# A nanobody interface with a RES domain-containing protein

The target was a RES domain-containing protein from Nocardioides aurantiacus. The site combined several strands and their adjoining loops with short helical segments and a long loop rich in proline and arginine.

Target sequence: MAQDLIGSGTVLESPEHGPQLCWAVMQSNPPQGRGPDITNWDWSKVTGHESVDGTTWGDLTVVGTYAAGALTLTRPPTREPLESLQRRPDGAPPLDRAGHRAWGTPSTAADQRRVTNDELQRIAREVFAVPGAVMSAPGFRCVDLLVAHDDGTLQRELDQRYQPGIVRVTSALQTY

Starting nanobody (VHH) sequence: EVQLVESGGGLVQAGGSLRLSCVASGITIGGYNMAWYRQPPGNERDWVATIWFSVKQYADSVKGRFTVSRDNAKNTLYLQMNSLEPEDTATYYCWDYNHDIWGQGTLVTVSS

Predicted complex (target, then binder):
């Protein structure tokens, strides 16, 4: 049932929270960030991590399953870059025609709803409440929403709620 | 005022490598959601890779061969393309989601 997902980021544990995989990390010392909890994290199996003032962190690539807002590792974490662990799937077409389109340009009558910058900011705040939201930002004519993982269900729900082309969902974790 | 300029395209033999650059001006690209797309001759633009903060995503067709990266000091987005195949022949564009701005494109031709 649960599919392995892969992602790279900063695994960060602080006095405020247990180990989390963070993607939008503030450049401070120690760094600050938030992301999904990692249910089976073990710093003793990691090298090269840093600790300052009760915060421990390291840049790592992880593979695991994502459920109920948390990541459970199915492979040891690694310092290898994400790209070194990915492979073209068997039978993958030479061109990827899956519906990844440039967002922010309405092209049909159903997509012709014009939104103001104020409306985009309101929508960005509203969608940040979805489970697994990492970041939302108003952009040109649409809202970009970063979540830990979406299998397409969230994107479809937001297209129904706000019309297609208004909210673009981006998953931080990809299928492995 | 905001511009993206791609460079680094050219003719390369199959199995070879190229590094594309996308230099931004008029904005600081920091943690912006940016992407590479490609348009093969006679076809629509296809998504290649996305970078947003430390999140990177790749199209299935390029996984294991292409790497997207960003150098904030140079305000530049990169696409490292290895193990190139004739099917990678296309005009490559960088794209800034936040401003919906495209570069002019750089042509990559992979010969057998």
């Amino acid at each position: 049932m649960a599919q392995d997902l892969i992602g790279s980021g900063t695994v960060l544990e602080s006095p405020e929270h247990g180990p989390q995989l963070c993607w939008a990390v503030m450049q401070s010392n120690p760094p600050q960030g938030r992301g999904p909890d990692i249910t089976n994290w073990d710093w003793s199996k990691v090298t090269g991590h840093e600790s300052v003032d009760g915060t421990t962190w390291g840049d790592l690539t992880v593979v695991g399953t994502y459920a109920a807002g948390a990541l459970t590792l199915t492979r040891p974490p690694t310092r290898e870059p994400l790209e070194s662990l990915q492979r073209r799937p068997d039978g993958a077409p030479p061109l990827d025609r899956a519906g990844h389109r440039a967002w922010g340009t309405p092209s049909t009558a159903a997509d012709q709803r014009r939104v103001t910058n104020d409306e985009l900011q309101r929508i960005a705040r509203e969608v940040f409440a979805v489970p697994g939201a990492v970041m939302s930002a108003p952009g040109f004519r649409c809202v970009d929403l970063l979540v830990a993982h979406d299998d397409g269900t969230l994107q479809r729900e937001l297209d129904q709620r706000y019309q297609p082309g208004i909210v673009r969902v981006t998953s931080a974790l990809q299928t492995y | 005022e905001v511009q993206l300029v791609e460079s680094g395209g050219g003719l390369v033999q199959a199995g070879g490598s190229l590094r594309l650059s996308c230099v931004a001006s008029g904005i600081t690209i920091g943690g912006y959601n940016m992407a590479w797309y490609r348009q093969p001759p006679g076809n629509e633009r296809d998504w290649v890779a996305t970078i947003w903060f430390s999140v990177k995503q790749y199209a299935d067709s390029v996984k294991g061969r292409f790497t997207v990266s960003r150098d904030n000091a140079k305000n530049t987005l990169y696409l490292q393309m290895n193990s190139l195949e004739p099917e990678d022949t296309a005009t490559y564009y960088c794209w800034d989601y936040n401003h919906d701005i495209w570069g002019q494109g750089t042509l990559v031709t992979v010969s057998s």

All structures and binding effects described here were predicted by computation, and none was measured. Residues were numbered sequentially along each chain, not by an antibody scheme. Each variant carried swaps made in the parent sequence, meaning the best binder up to that point.

## Aromatic and polar contacts across the CDRs

The first variant was Y58N+Y97H. In CDR2, Y58 had rested against and hydrogen-bonded to target E83, while in CDR3, Y97 had lain against target C142 and D144. This binder was predicted to stick far worse than the parent sequence. It had no reliable placement on the target, and either lost tyrosine could have been responsible.

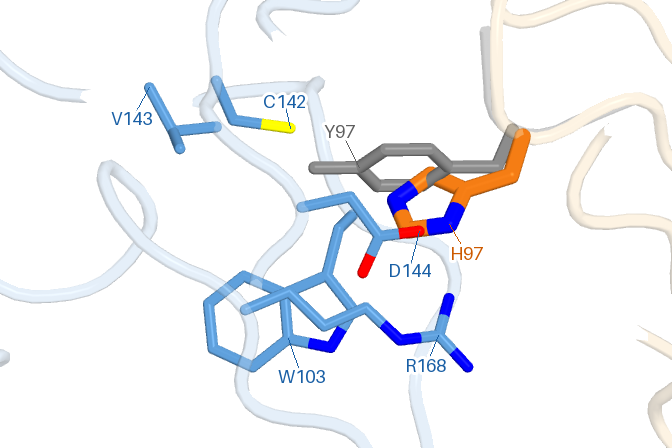
Y97H overlaid on the parent pose near target C142, D144 and R168, with the old side chain gray, the new one orange and target residues blue. Only one of the repeated predictions is pictured each time, with dashes for its possible hydrogen bonds; some don't hold up in repeat predictions, and the text doesn't count them.

F53Y+D100E altered a CDR2 ring that had touched target A24 and M135, and a CDR3 aspartate beside target F140. The result was a far weaker predicted hit than the parent sequence. Although both swaps were conservative, adding only a hydroxyl and a methylene, no dependable complex emerged to show which mattered.

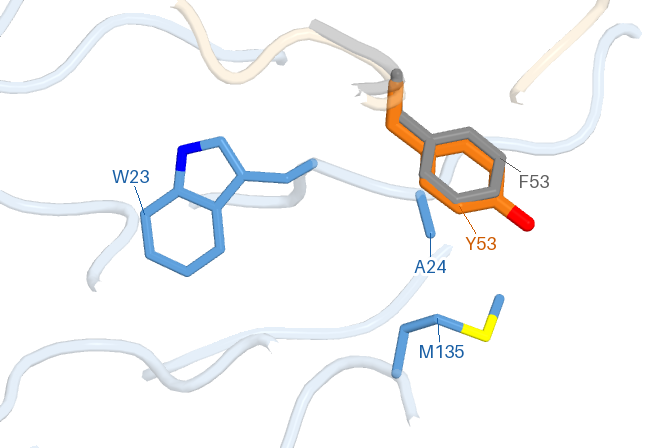
F53Y beside target W23, A24 and M135.

D100L alone placed a hydrophobic side chain where the aspartate had met target F140. Modelled engagement waned sharply, and the binding geometry became uncertain. Leucine might seem a natural partner for phenylalanine, but the aspartate evidently offered something more, perhaps its charge or an influence on loop shape.

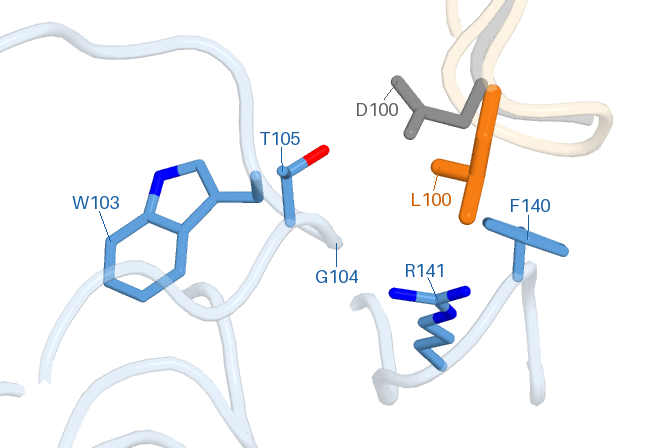
D100L overlaid on the parent pose near target W103, F140 and R141.

F53P+Y58V removed two CDR2 rings, the first from target A24 and M135 and the second from target E83. The binder bearing them was expected to adhere far less well than the parent sequence, and it could not be positioned with confidence. Lost aromatic surface or the backbone constraint of proline could have contributed.

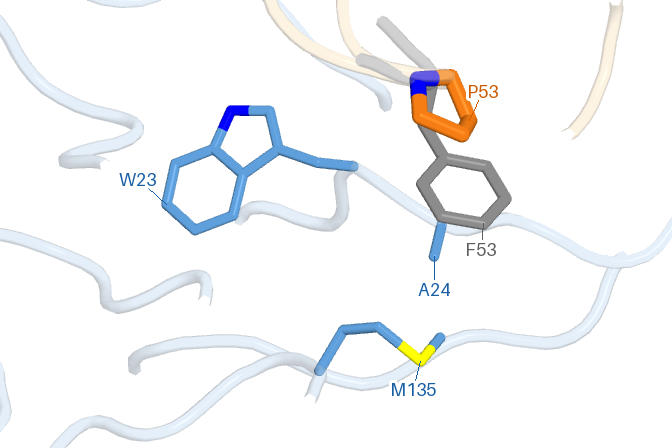
F53P overlaid on the parent pose beside target W23, A24 and M135.

W52R+W95F replaced two tryptophans. W52 in CDR2 had covered the target strand residues M135, D144, L145, L146 and T170, whereas W95 in CDR3 had only grazed target W103 and R168. This was a much weaker computed hit, with no trustworthy pose. Arginine probably suited the largely nonpolar strand patch poorly, although its effect was not isolated.

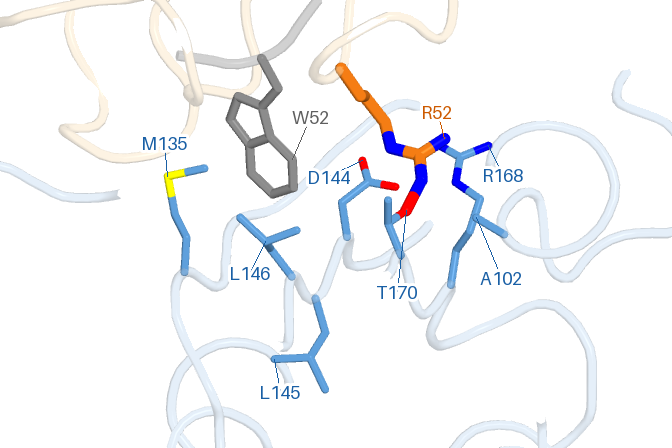
W52R among target M135, D144, L145, L146 and T170.

Y32D+Y97S changed a CDR1 tyrosine with no lasting target contact, together with the tyrosine on target C142 and D144. Predicted engagement fell steeply, leaving no credible complex to inspect. The loss could have arisen at the CDR3 contact or indirectly through the shape or charge of CDR1.

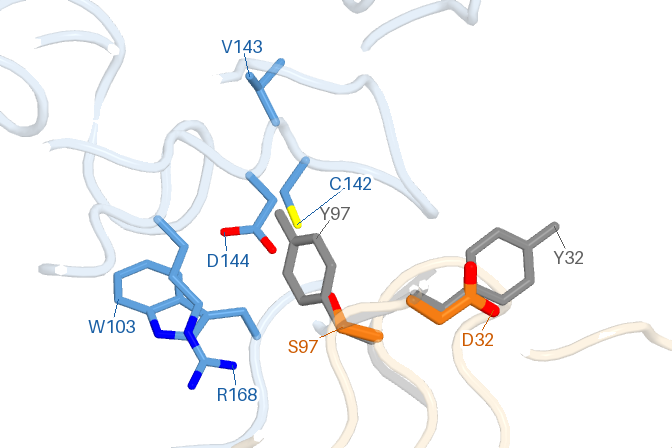
Y32D+Y97S overlaid on the parent pose, with target C142, D144 and R168.

N33M+Y58I exchanged two hydrogen-bonding residues, the CDR1 partner of target D144 and the CDR2 partner of target E83. The binder was predicted to hold on far worse than the parent sequence, and its placement was unresolved. Neither new side chain could donate a hydrogen bond to a carboxylate, which was one plausible cause. The starting design remained the parent sequence.

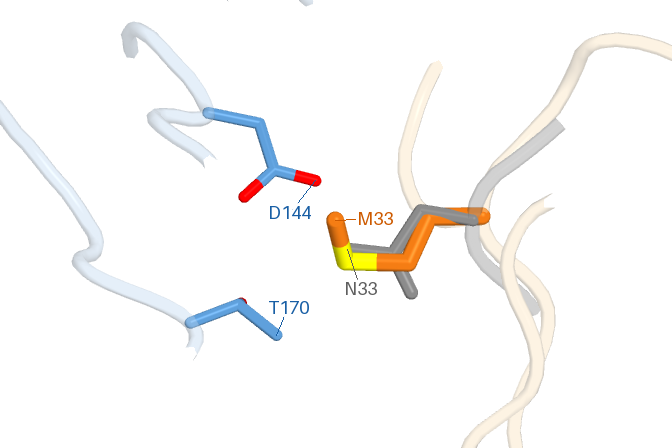
N33M overlaid on the parent pose near target D144 and T170.

## CDR2 backbone contacts and the target F140 loop

S54M replaced a CDR2 serine that had hydrogen-bonded to the backbone of target W23. It gave a stronger predicted hit and became the parent sequence. M54 bonded to W23 backbone to backbone and also lay against target G9 and W23. The longer, flexible side chain apparently added packing while a polar anchor was retained.

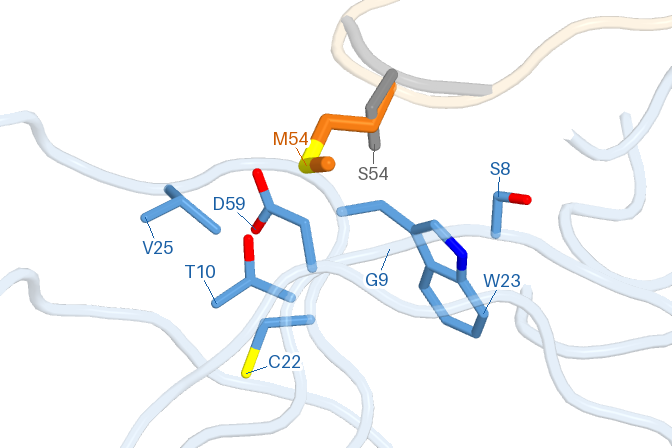
S54M with target G9, T10, C22 and W23.

D100L was then made in this M54 background, again changing the neighbor of target F140. Computed engagement waned relative to the parent sequence. Leucine still touched F140, but binder W95 lost its contact with target G104, suggesting that the swap disturbed the seating of CDR3.

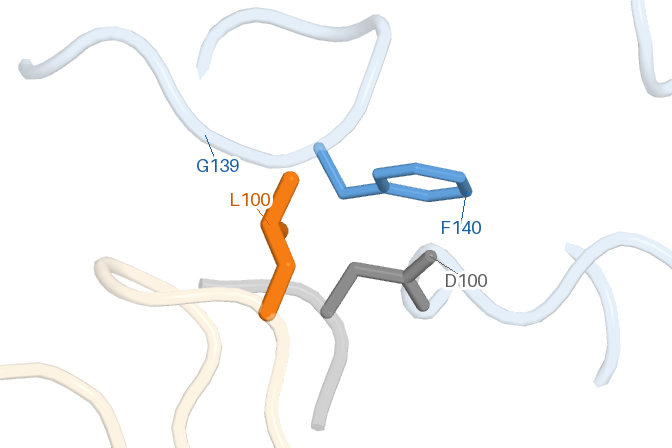
D100L beside target G139 and F140.

Q57L changed a CDR2 glutamine that had bonded to the backbone of target S171 and leaned on Q174. This binder was predicted to stick about as well as the parent sequence, which was retained. Leucine kept the Q174 contact without the hydrogen bond, while framework S61 gained a bond to the backbone of target P94. The S171 bond therefore seemed dispensable or readily offset.

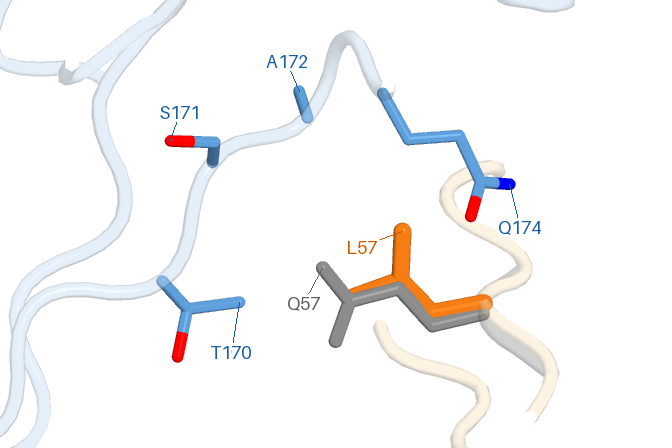
Q57L near target T170, S171, A172 and Q174.

## CDR3 and the far end of CDR2

W95F+Y97I reduced two CDR3 side chains. In the parent sequence, W95 had touched target G104, and Y97 had touched target C142, D144 and R168. The pair was a stronger modelled hit and was carried forward. Yet F95 made no persistent contact, I97 only brushed D144 and R168, and binder Q57 lost its hold on target S171 and Q174. The contacts did not explain the gain.

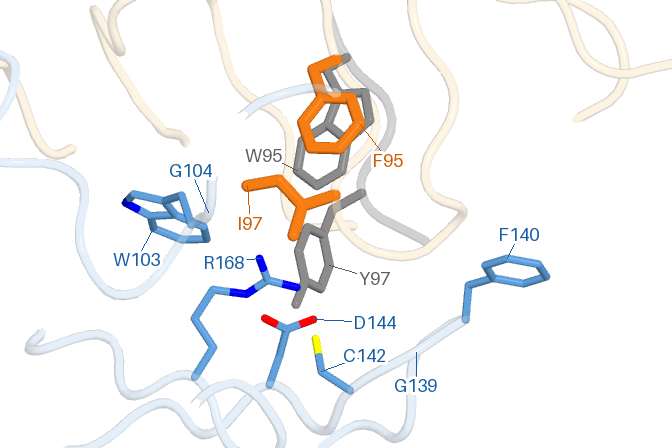
W95F+Y97I with target W103, G104, C142, D144 and R168.

A59Y+I97W enlarged a CDR2 alanine that had sat against target D96 and the isoleucine lightly touching target D144 and R168. Predicted engagement dropped sharply. Y59 reached target L95 and H100, W97 spread over target G104, T105, P106 and R168, and Q57 regained its bond to target S171. However, hydrogen bonds from binder K63 to target R88 and from binder N98 to target D144 disappeared. The added bulk may have bought new contacts by displacing more useful ones.

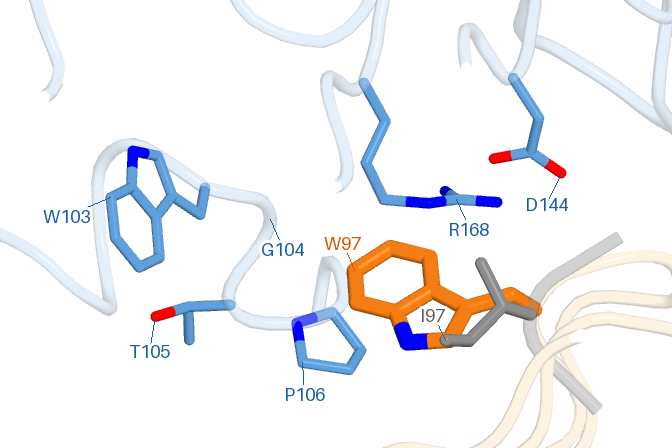
I97W near target G104, T105, P106 and R168.

Q57F introduced a ring where glutamine now only skimmed target T170, S171 and Q174. The binder was expected to stick far worse than the parent sequence. F57 pressed against target W103, T170 and Q174, while binder D100 lost a salt bridge to target R141. Since leucine had been tolerated earlier, the size and rigidity of the ring seemed a likelier cause than lost polarity.

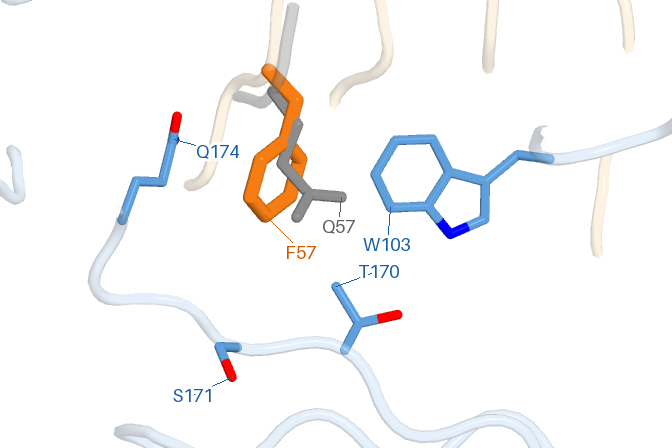
Q57F among target W103, T170, S171 and Q174.

A59L lengthened the alanine next to target D96, this time without a second swap. It was a far weaker computed hit than the parent sequence. Leucine found no stable partner, and framework K63 lost both its contact with target R87 and its backbone bond to R88. That bond had also vanished in the variant containing A59Y, suggesting that a small residue here let the long target loop settle against the framework.

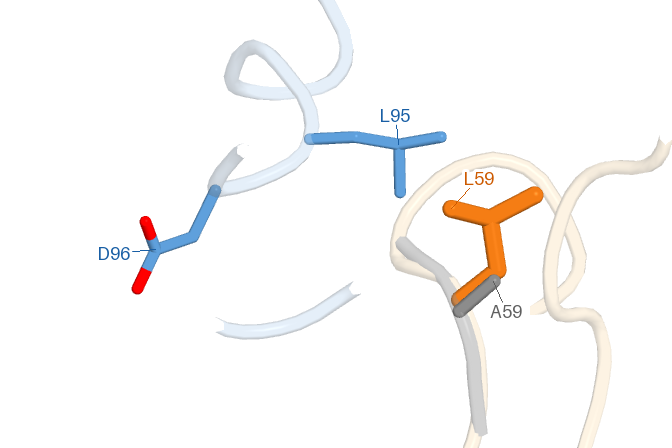
A59L beside target L95 and D96.

I97G+D100Y removed the side chain near target D144 and R168 and replaced the aspartate that had touched target F140 and paired with R141. Modelled engagement waned. Y100 kept the F140 contact without the salt bridge, G97 scarcely reached F140, and binder N98 lost its bonds to target F140 and D144, although binder F53 gained contact with target W23. A more flexible CDR3, the missing charge or both could have been responsible.

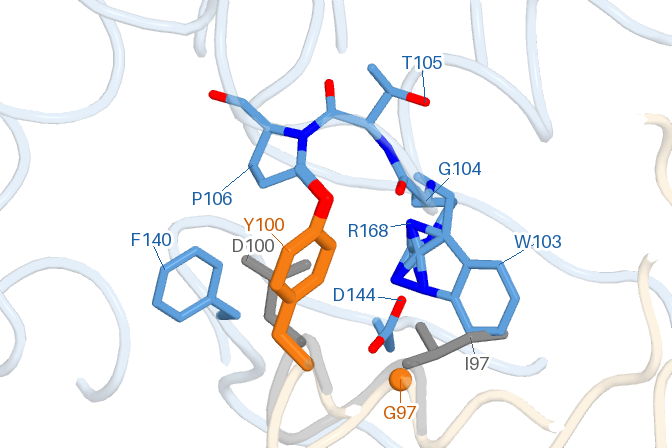
I97G+D100Y with target W103, F140, D144 and R168.

F95V+I97D altered a phenylalanine with no regular target partner and the isoleucine at the edge of target D144 and R168. The binder was predicted to stick better than the parent sequence and replaced it. D97 formed a salt bridge and a backbone hydrogen bond with R168, binder Q57 recovered its bond to target S171, and V95 remained without steady contact. Charge pairing was the most evident explanation, although a contribution from valine could not be excluded.

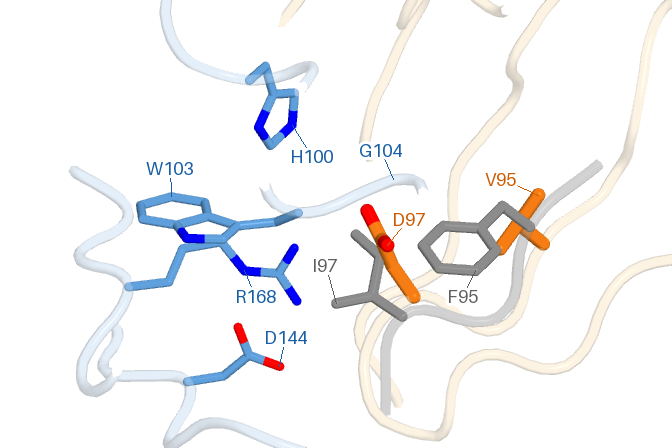
F95V+I97D near target H100, W103, D144 and R168.

## The CDR2 turn beside target W23

V55T+D100S put hydroxyl groups at two positions. V55 in CDR2 had nestled among target W23, L146 and A172, and D100 had lain against target F140. Computed engagement declined steeply. T55 had no lasting contact, S100 only grazed F140, and binder K56 lost its backbone hydrogen bond to target Q174. Threonine resembles valine in shape, so its polarity may have been unwelcome in this hydrophobic patch, though losing D100 could also have mattered.

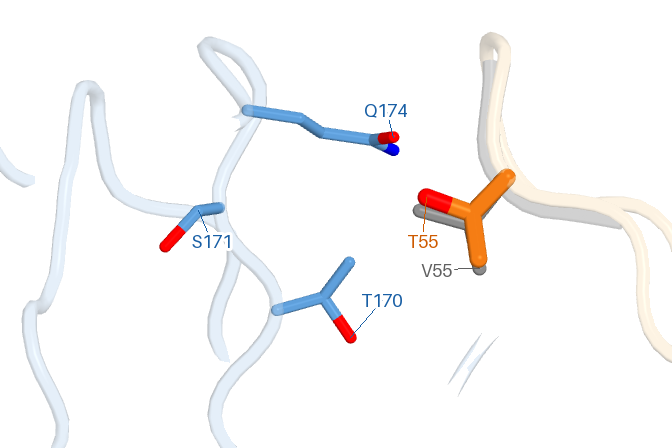
V55T, with the parent binder overlaid on the new pose, near target T170, S171 and Q174.

M54S+V55I restored serine where methionine had touched target G9, T10 and W23, and enlarged the valine on target W23, L146 and A172. It was a weaker predicted hit than the parent sequence and was not kept. I55 retained all of valine's partners, whereas S54 held only a hydrogen bond to the W23 backbone. Binder D97 and D100 gained contacts with target W103. Lost methionine packing was the likely cost, in agreement with the earlier single swap.

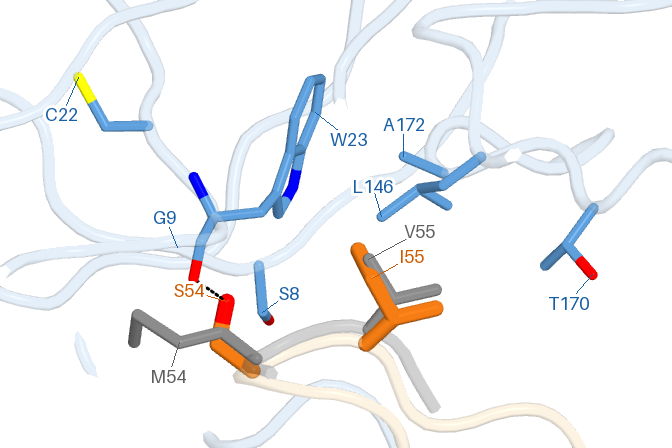
M54S+V55I with target G9, W23, L146 and A172.

## The interface as a whole

The best design was the one obtained with F95V+I97D. It differed from the start by S54M+W95V+Y97D and was predicted to bind far better, with a confidently modelled interface.

Final nanobody sequence: EVQLVESGGGLVQAGGSLRLSCVASGITIGGYNMAWYRQPPGNERDWVATIWFMVKQYADSVKGRFTVSRDNAKNTLYLQMNSLEPEDTATYYCVDDNHDIWGQGTLVTVSS

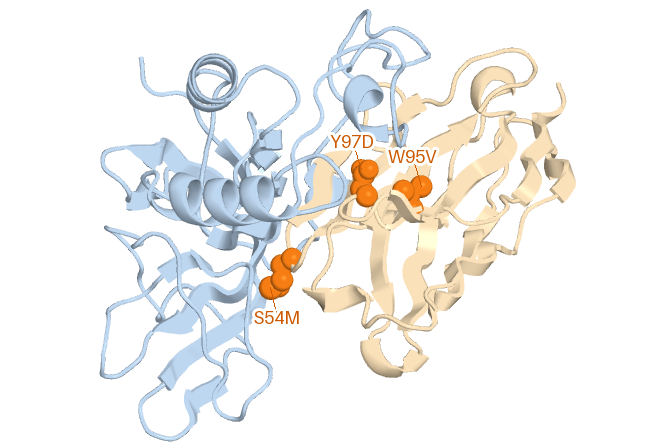
The final complex, with the target pale blue, the binder pale orange and the side chains that differed from the start as orange spheres.

The predictions favored a hydrophobic CDR2 core. Binder W52 covered the target strands around M135 and L146, F53 and V55 flanked target W23, and M54 extended the packing to target G9 and T10. Methionine at 54 was the only gain traced to a single swap. Beside this core, binder K56 and Y58 supplied a positive charge and a hydrogen bond to target E83, while the framework met the long target loop and, through W47, target H100.

In CDR3, the predictions favored compact polar residues: D97 against target R168, N98 bonded to target F140 and D144, and D100 beside F140. Position 95 did not need a ring, and position 97 accepted isoleucine or aspartate when 95 was reduced alongside it.

They disfavored larger side chains at binder position 59, phenylalanine at 57 and every variant that replaced D100. Variants altering Y32, N33, W52, F53 or Y58, or making position 55 polar, also fared badly, although that evidence came only from paired swaps. Added bulk was best avoided wherever it cost existing polar links, particularly those from binder K63 to target R88 and from binder N98 to target D144.